Fitting a minibinder to an ApeI dehydratase-like domain

A binder for this bacterial ApeI dehydratase-like domain-containing protein faces a mixed chemical problem. The site combines aromatic and aliphatic side chains with charged residues and backbone polar groups. Covering nonpolar surface is generally favorable, but any polar group that gives up its water needs a new hydrogen-bonding partner.

The target sequence is MTKNEQEAWYSLTNIKRTSSNEIFADAIAYENSPWFSGHFPGEPILPGVAQLGMVFNVIKRVCGKNWKISGVKRVKFKRIIKPGDKIKIITNKKDDENSLHTFQVMVDSHIACSGILAVEKITDKNIG

The starting binder, 64 residues long, is QLFVNAKNLALGVPDEVTVEFKDEAAFERFLERLKKYMRENGFSEAEVEAMEKEMKEYYAKQLQ

In silico complex, binder last:
């Protein structure tokens, strides 16, 4: 199994750096994903950890793949996100070591989820 | 481990929203998929275990 098998649940597009510390990305969660059909028949909901996974992948696409999540802080959910929703992800780096990132996950210009993602560099992973 | 509200983190819902599982099998399938997803997306085993513990407590309260 490979992660490039389209991340099972969603795709990220239009990833762009809008400043030295800020990244925007668009995302779409697939409506036909088995993960959503198993997440409440008739009421598909994008799980909170899936939202954090999207944010983490945005960070990795820009900062490199040698990172792991070391913590999540002050995460707040304000709206349910469903498959098919137009999702925008905004991240802002808070430190020079790329270890702390604020994030917002937005639908229809409203914040659905926000918080702080702490990441830690993996120094022992082979790179090739 | 900063899952202040693990139920909301797992489910992606605001604090006031309650989600009911049809039965224990449905809950266990959701939980196993969630754990697998977390591991594939960079969450630590400590975070997976903490989320699992909180979700089991959440489900147990639904059975009261």

All structures and outcomes here come from computation, and none from measurement. Each candidate is made from the running best and compared with it, beginning with the starting binder.

The first candidate is L9->S + P14->F + F21->Y + L34->M, and its predicted binding outlook is strongly negative. In the starting binder, loop residue L9 lies against target V49, L52 and F77, P14 against target F77 and K78, and F21 against target F40. L34, in the first helix, meets target V49. The candidate has no reliable bound pose, so its new contacts are unknown. Serine gives up much nonpolar surface, but any of the replacements could be responsible.

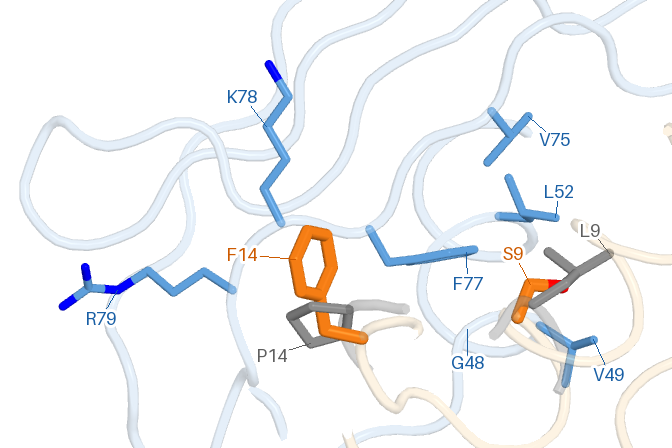
L9->S and P14->F near target V49, L52, F77 and K78, with old side chains gray, new ones orange and target residues blue. Here and below, any dashes link polar atoms that lie close in one sampled model; the discussion ignores those that don't recur across predictions.

Once K36->W is in the sequence, affinity is expected to be about the same. Neither lysine nor tryptophan at this first-helix position keeps hold of the target, and binder L2 loses its contact with target V72. A large aromatic ring seems to offer little without a surface to cover.

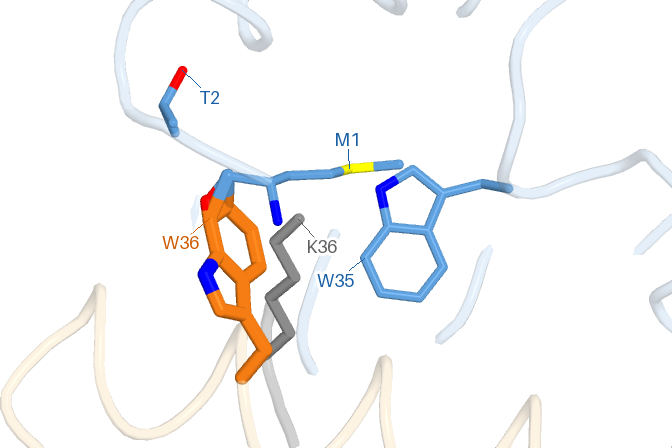
K36->W with target M1, T2 and W35.

Checked in silico, R33->W + G42->S looks like a major downgrade. Binder R33 ordinarily lies against target W35 and hydrogen-bonds to the backbone of target P34, while binder G42 pairs its backbone with target I69. No convincing complex emerges. Losing arginine's polar reach or glycine's conformational freedom could each explain this.

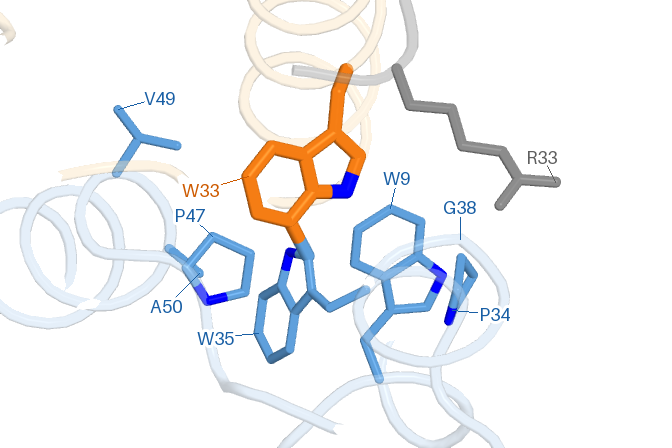
R33->W with target P34, W35 and neighboring residues.

For V19->F + F43->V, the computed outlook is negative. These loop positions serve different patches: binder V19 covers target F40 and I45, and binder F43 covers target I69. The model cannot place the candidate with confidence. Crowding at position 19 and lost coverage at 43 are both plausible, and none of the starting residues has yet been replaced in the running best.

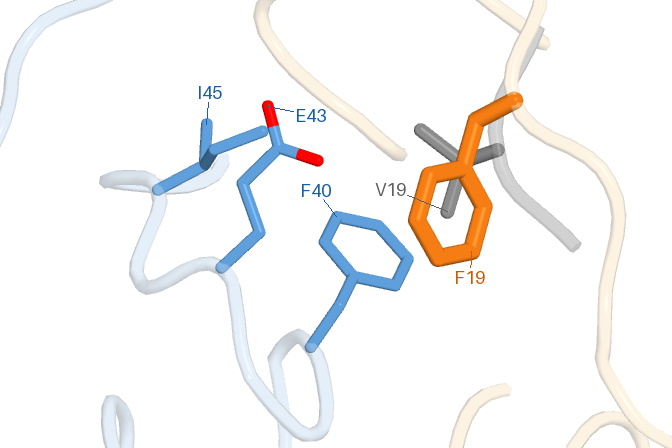
V19->F with target F40, E43 and I45.

With F3->L + E47->L, predicted affinity is much higher. Binder F3 only grazes target V72, whereas L3 settles against it. In the second helix, E47 hardly reaches target I69 and S70, but L47 covers both, along with G71. Binder S44 also gains hydrogen bonds to the backbone of target I69, although binder L2 and A10 lose contacts. Leucine probably suits this strand because it can lie close without burying a charge. The pair shares the credit and enters the running best.

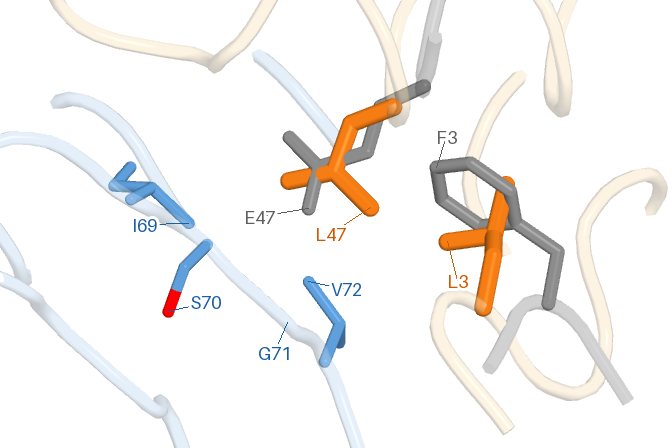
E47->L and F3->L beside target I69, S70, G71 and V72.

In silico, Q1->N + V13->I + E28->K + L34->G looks like an upgrade. Binder positions 1 and 28 have no lasting target contact before or after. I13 covers the same target residues as valine, I45 and I80, with a little more hydrocarbon, while G34 gives up leucine's contacts with target W35 and V49. Elsewhere, binder A10 regains its backbone bond to target G48, P14 reaches target R79 and F43 reaches target G53, as binder L9 loses contacts with G48 and V49. The gain may reflect this resettling and cannot be assigned to one replacement. All four are carried forward.

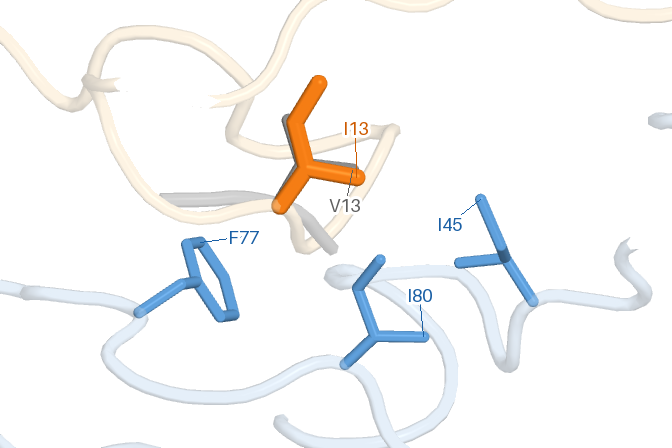
V13->I with target I45, F77 and I80.

The modelled outlook for A10->L + D15->Y + R33->K + E40->L is negative. Binder L10 loses alanine's backbone bond to target G48, and Y15, like the aspartate before it, only skims target F77. K33 keeps a hydrogen bond to the backbone of target S37 but leaves target W35, while L40 finds target W9. The binder shifts, taking I13 off target I45 and I80 and P14 off target F77. The contacts gained apparently do not repay these losses.

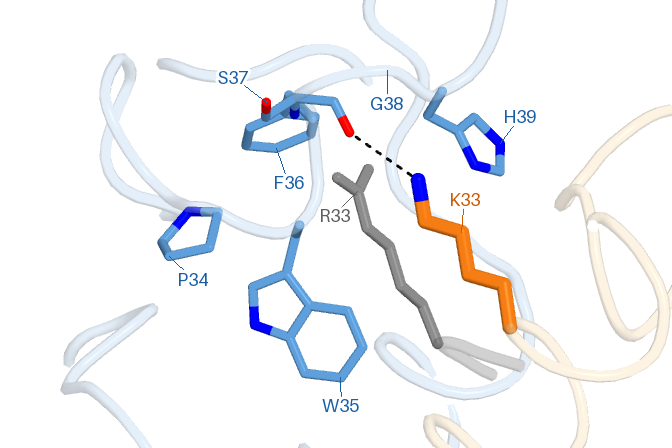
R33->K beside the target stretch from P34 to H39.

Once L11->F + E20->D is present, affinity is predicted to be lower. Binder F11 rests on target F40 just as leucine does, and position 20 remains at the fringe of that ring. Binder L9 regains target V49, but P14 loses target F77. The larger side chain may displace the loop, although the shorter acid could also contribute.

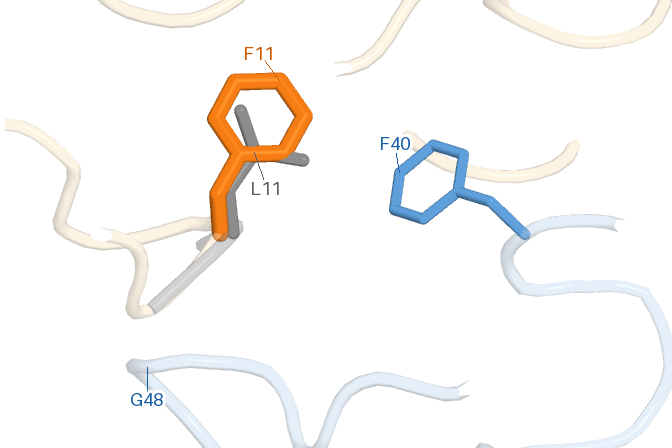
L11->F with target F40 and G48.

Tested computationally, M38->I looks like a severe downgrade. Both side chains reach target V49 from the first helix, so the differences lie elsewhere. Binder G42 loses its backbone bond to target I69, F43 leaves target V49 and P14 leaves target R79, even as binder L9 gains contacts. Methionine is flexible and unbranched, whereas isoleucine branches next to the backbone and may disturb the seating of the following loop. Similar hydrophobicity does not make two residues interchangeable.

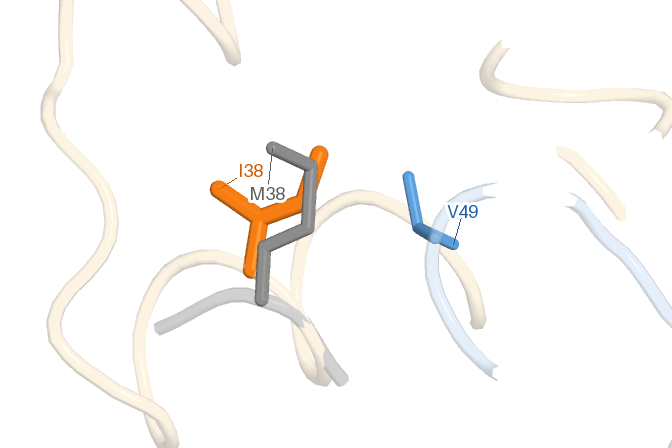
M38->I next to target V49.

For P14->V + D15->N, the predicted outlook is strongly negative. Binder V14 retains proline's contacts with target F77, K78 and R79, while N15 loses aspartate's faint contact with target K76 and F77. Binder L9 gains contacts, but A10 loses its bond to target G48, I13 leaves target I80 and F43 leaves target G53. Proline may hold the loop in shape, or aspartate's charge may suit the nearby basic residues. This pair cannot distinguish the two explanations.

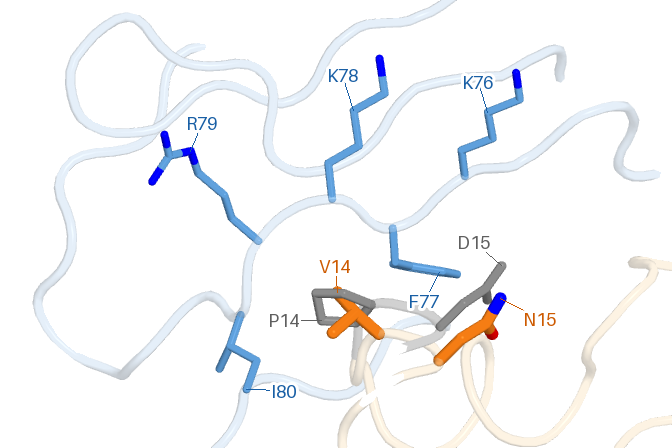
P14->V and D15->N beside the target loop from K76 to I80.

With N5->D in the sequence, computed affinity is higher. Binder N5 has no persistent target contact. D5 makes backbone hydrogen bonds with target V72, R74 and V75, lies against target K73, and forms a further hydrogen bond to the R74 backbone. The two side chains are nearly the same size, so the negative charge plausibly helps draw this loop onto a basic stretch, although no salt bridge appears. D5 joins the running best.

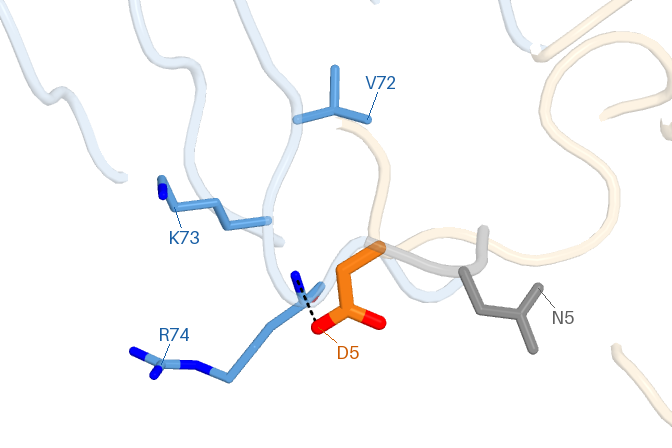
N5->D with target V72, K73 and R74.

Checked in silico, E40->N looks like a wash. In the running best, binder E40 sits near the like charge of target E5. Asparagine removes that pairing and makes no lasting contact of its own. Any repulsion is probably weak or screened by water, and E40 stays.

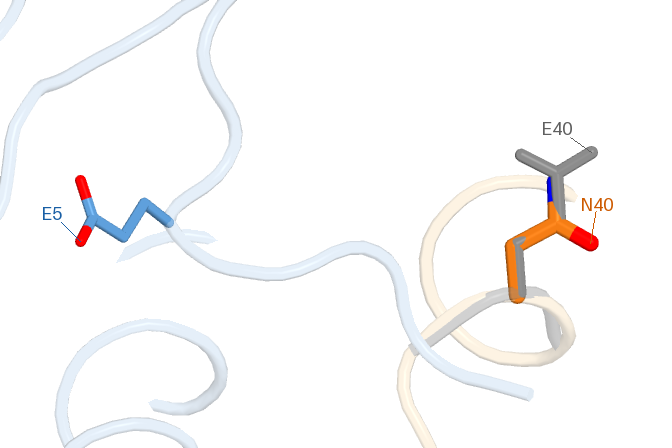
E40->N near target E5.

The computed outlook for D5->Y + K7->Y + Y37->M + E40->K is strongly negative. Binder Y5 merely brushes target R74 and V75, without aspartate's hydrogen bonds, and Y7 loses lysine's slight contact with target V75 and F77. Binder Y37 lies against target W9, V49 and A50, whereas M37 meets W35, P47 and V49. K40 also rests on target W35 and forms no salt bridge with E5. The binder moves, breaking the backbone bonds from L3 to target V72 and from A10 to target G48. Lost backbone pairing is a likely cause, though no single replacement can be blamed.

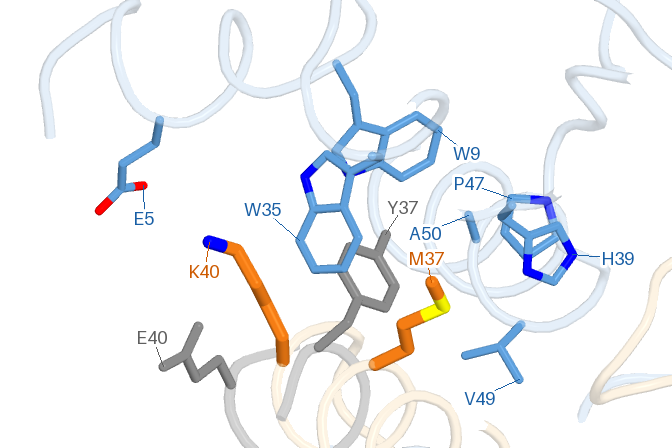
Y37->M and E40->K among target E5, W9, W35, P47 and V49.

Once K36->G is introduced, predicted affinity is essentially unchanged. Binder K36 now forms a salt bridge with target E5, and glycine removes it. Together with the earlier tryptophan result, this suggests that position 36 contributes little. Lysine remains in the running best.

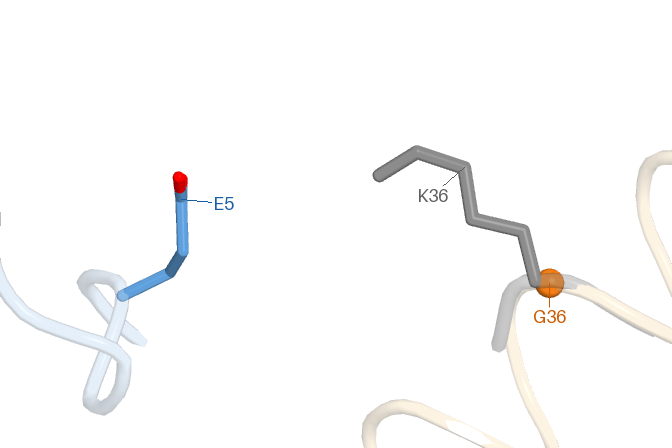
K36->G near target E5.

In the model, S44->T looks like an even trade. Binder T44 keeps the backbone-to-backbone bond with target I69, loses serine's additional bond to that backbone, and gains contact with target K68 and S70. The extra packing may offset the lost bond, and S44 is retained.

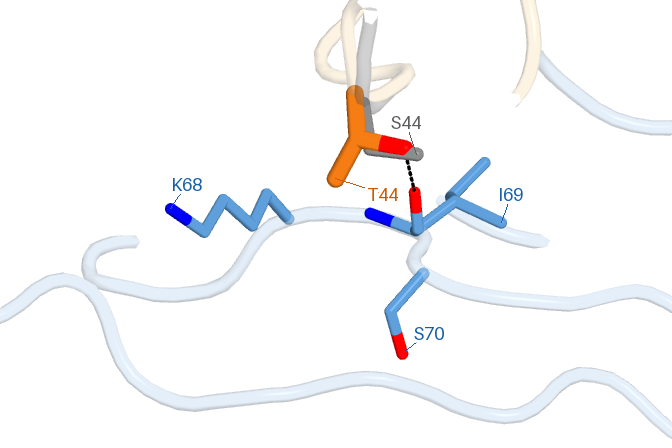
S44->T with target K68, I69 and S70.

For A26->G + S44->K, the predicted outlook is neutral. In the first helix, the backbone bond from binder A26 to target H39 fades to a glancing contact. Binder K44 touches target S70 and, like serine and threonine, pairs its backbone with target I69, while binder F43 leaves target G53. Position 44 appears to tolerate different side chains with that pairing intact. Neither replacement is adopted.

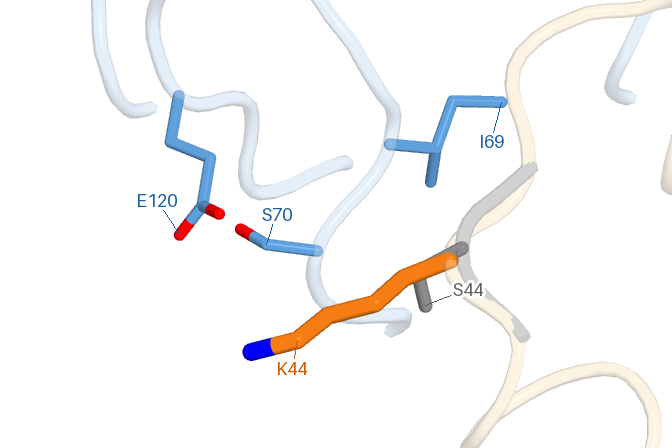
S44->K with target I69, S70 and E120.

The best design overall carries Q1->N + F3->L + N5->D + V13->I + E28->K + L34->G + E47->L. It is predicted to bind far better than the starting binder, with a confidently modelled interface.

Its sequence is NLLVDAKNLALGIPDEVTVEFKDEAAFKRFLERGKKYMRENGFSEALVEAMEKEMKEYYAKQLQ

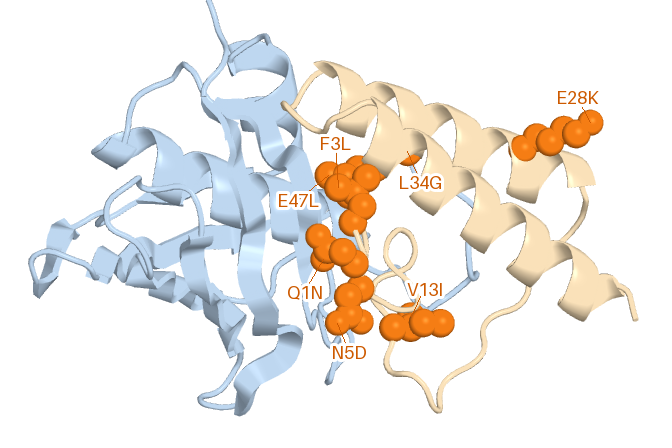
The whole final complex, with the target pale blue, the binder pale orange and side chains that differ from the start shown as orange spheres.

The predictions favor a binder that pairs with the target's backbone from I69 to V75. Binder G42 and S44 bond to target I69, while binder L3 and D5 engage V72 through V75. Aspartate at position 5, small and acidic beside target K73 and R74, is the one improvement isolated by a single replacement. Leucines at 3 and 47, favored as a pair, cover the target strand from I69 to V72.

Nonpolar side chains of suitable shape complete the modelled interface. Binder Y37, the unbranched M38 and F43 gather around target V49, near the backbone bonds that binder L9 and A10 make with V49 and G48. Binder L11, V19 and F21 cover target F40, binder I13 covers I45 and I80, and binder P14 covers F77 to R79. Binder R33 both lies against target W35 and bonds to its backbone.

The predictions most directly disfavor isoleucine at binder position 38. They also caution against added bulk at 5, 10, 11 or 19 and against replacing P14, R33, G42 or F43, though that evidence comes from combined replacements. The single replacements at 36, 40 and 44 make little predicted difference, so the priority is to preserve the backbone pairing and the close nonpolar fit around it.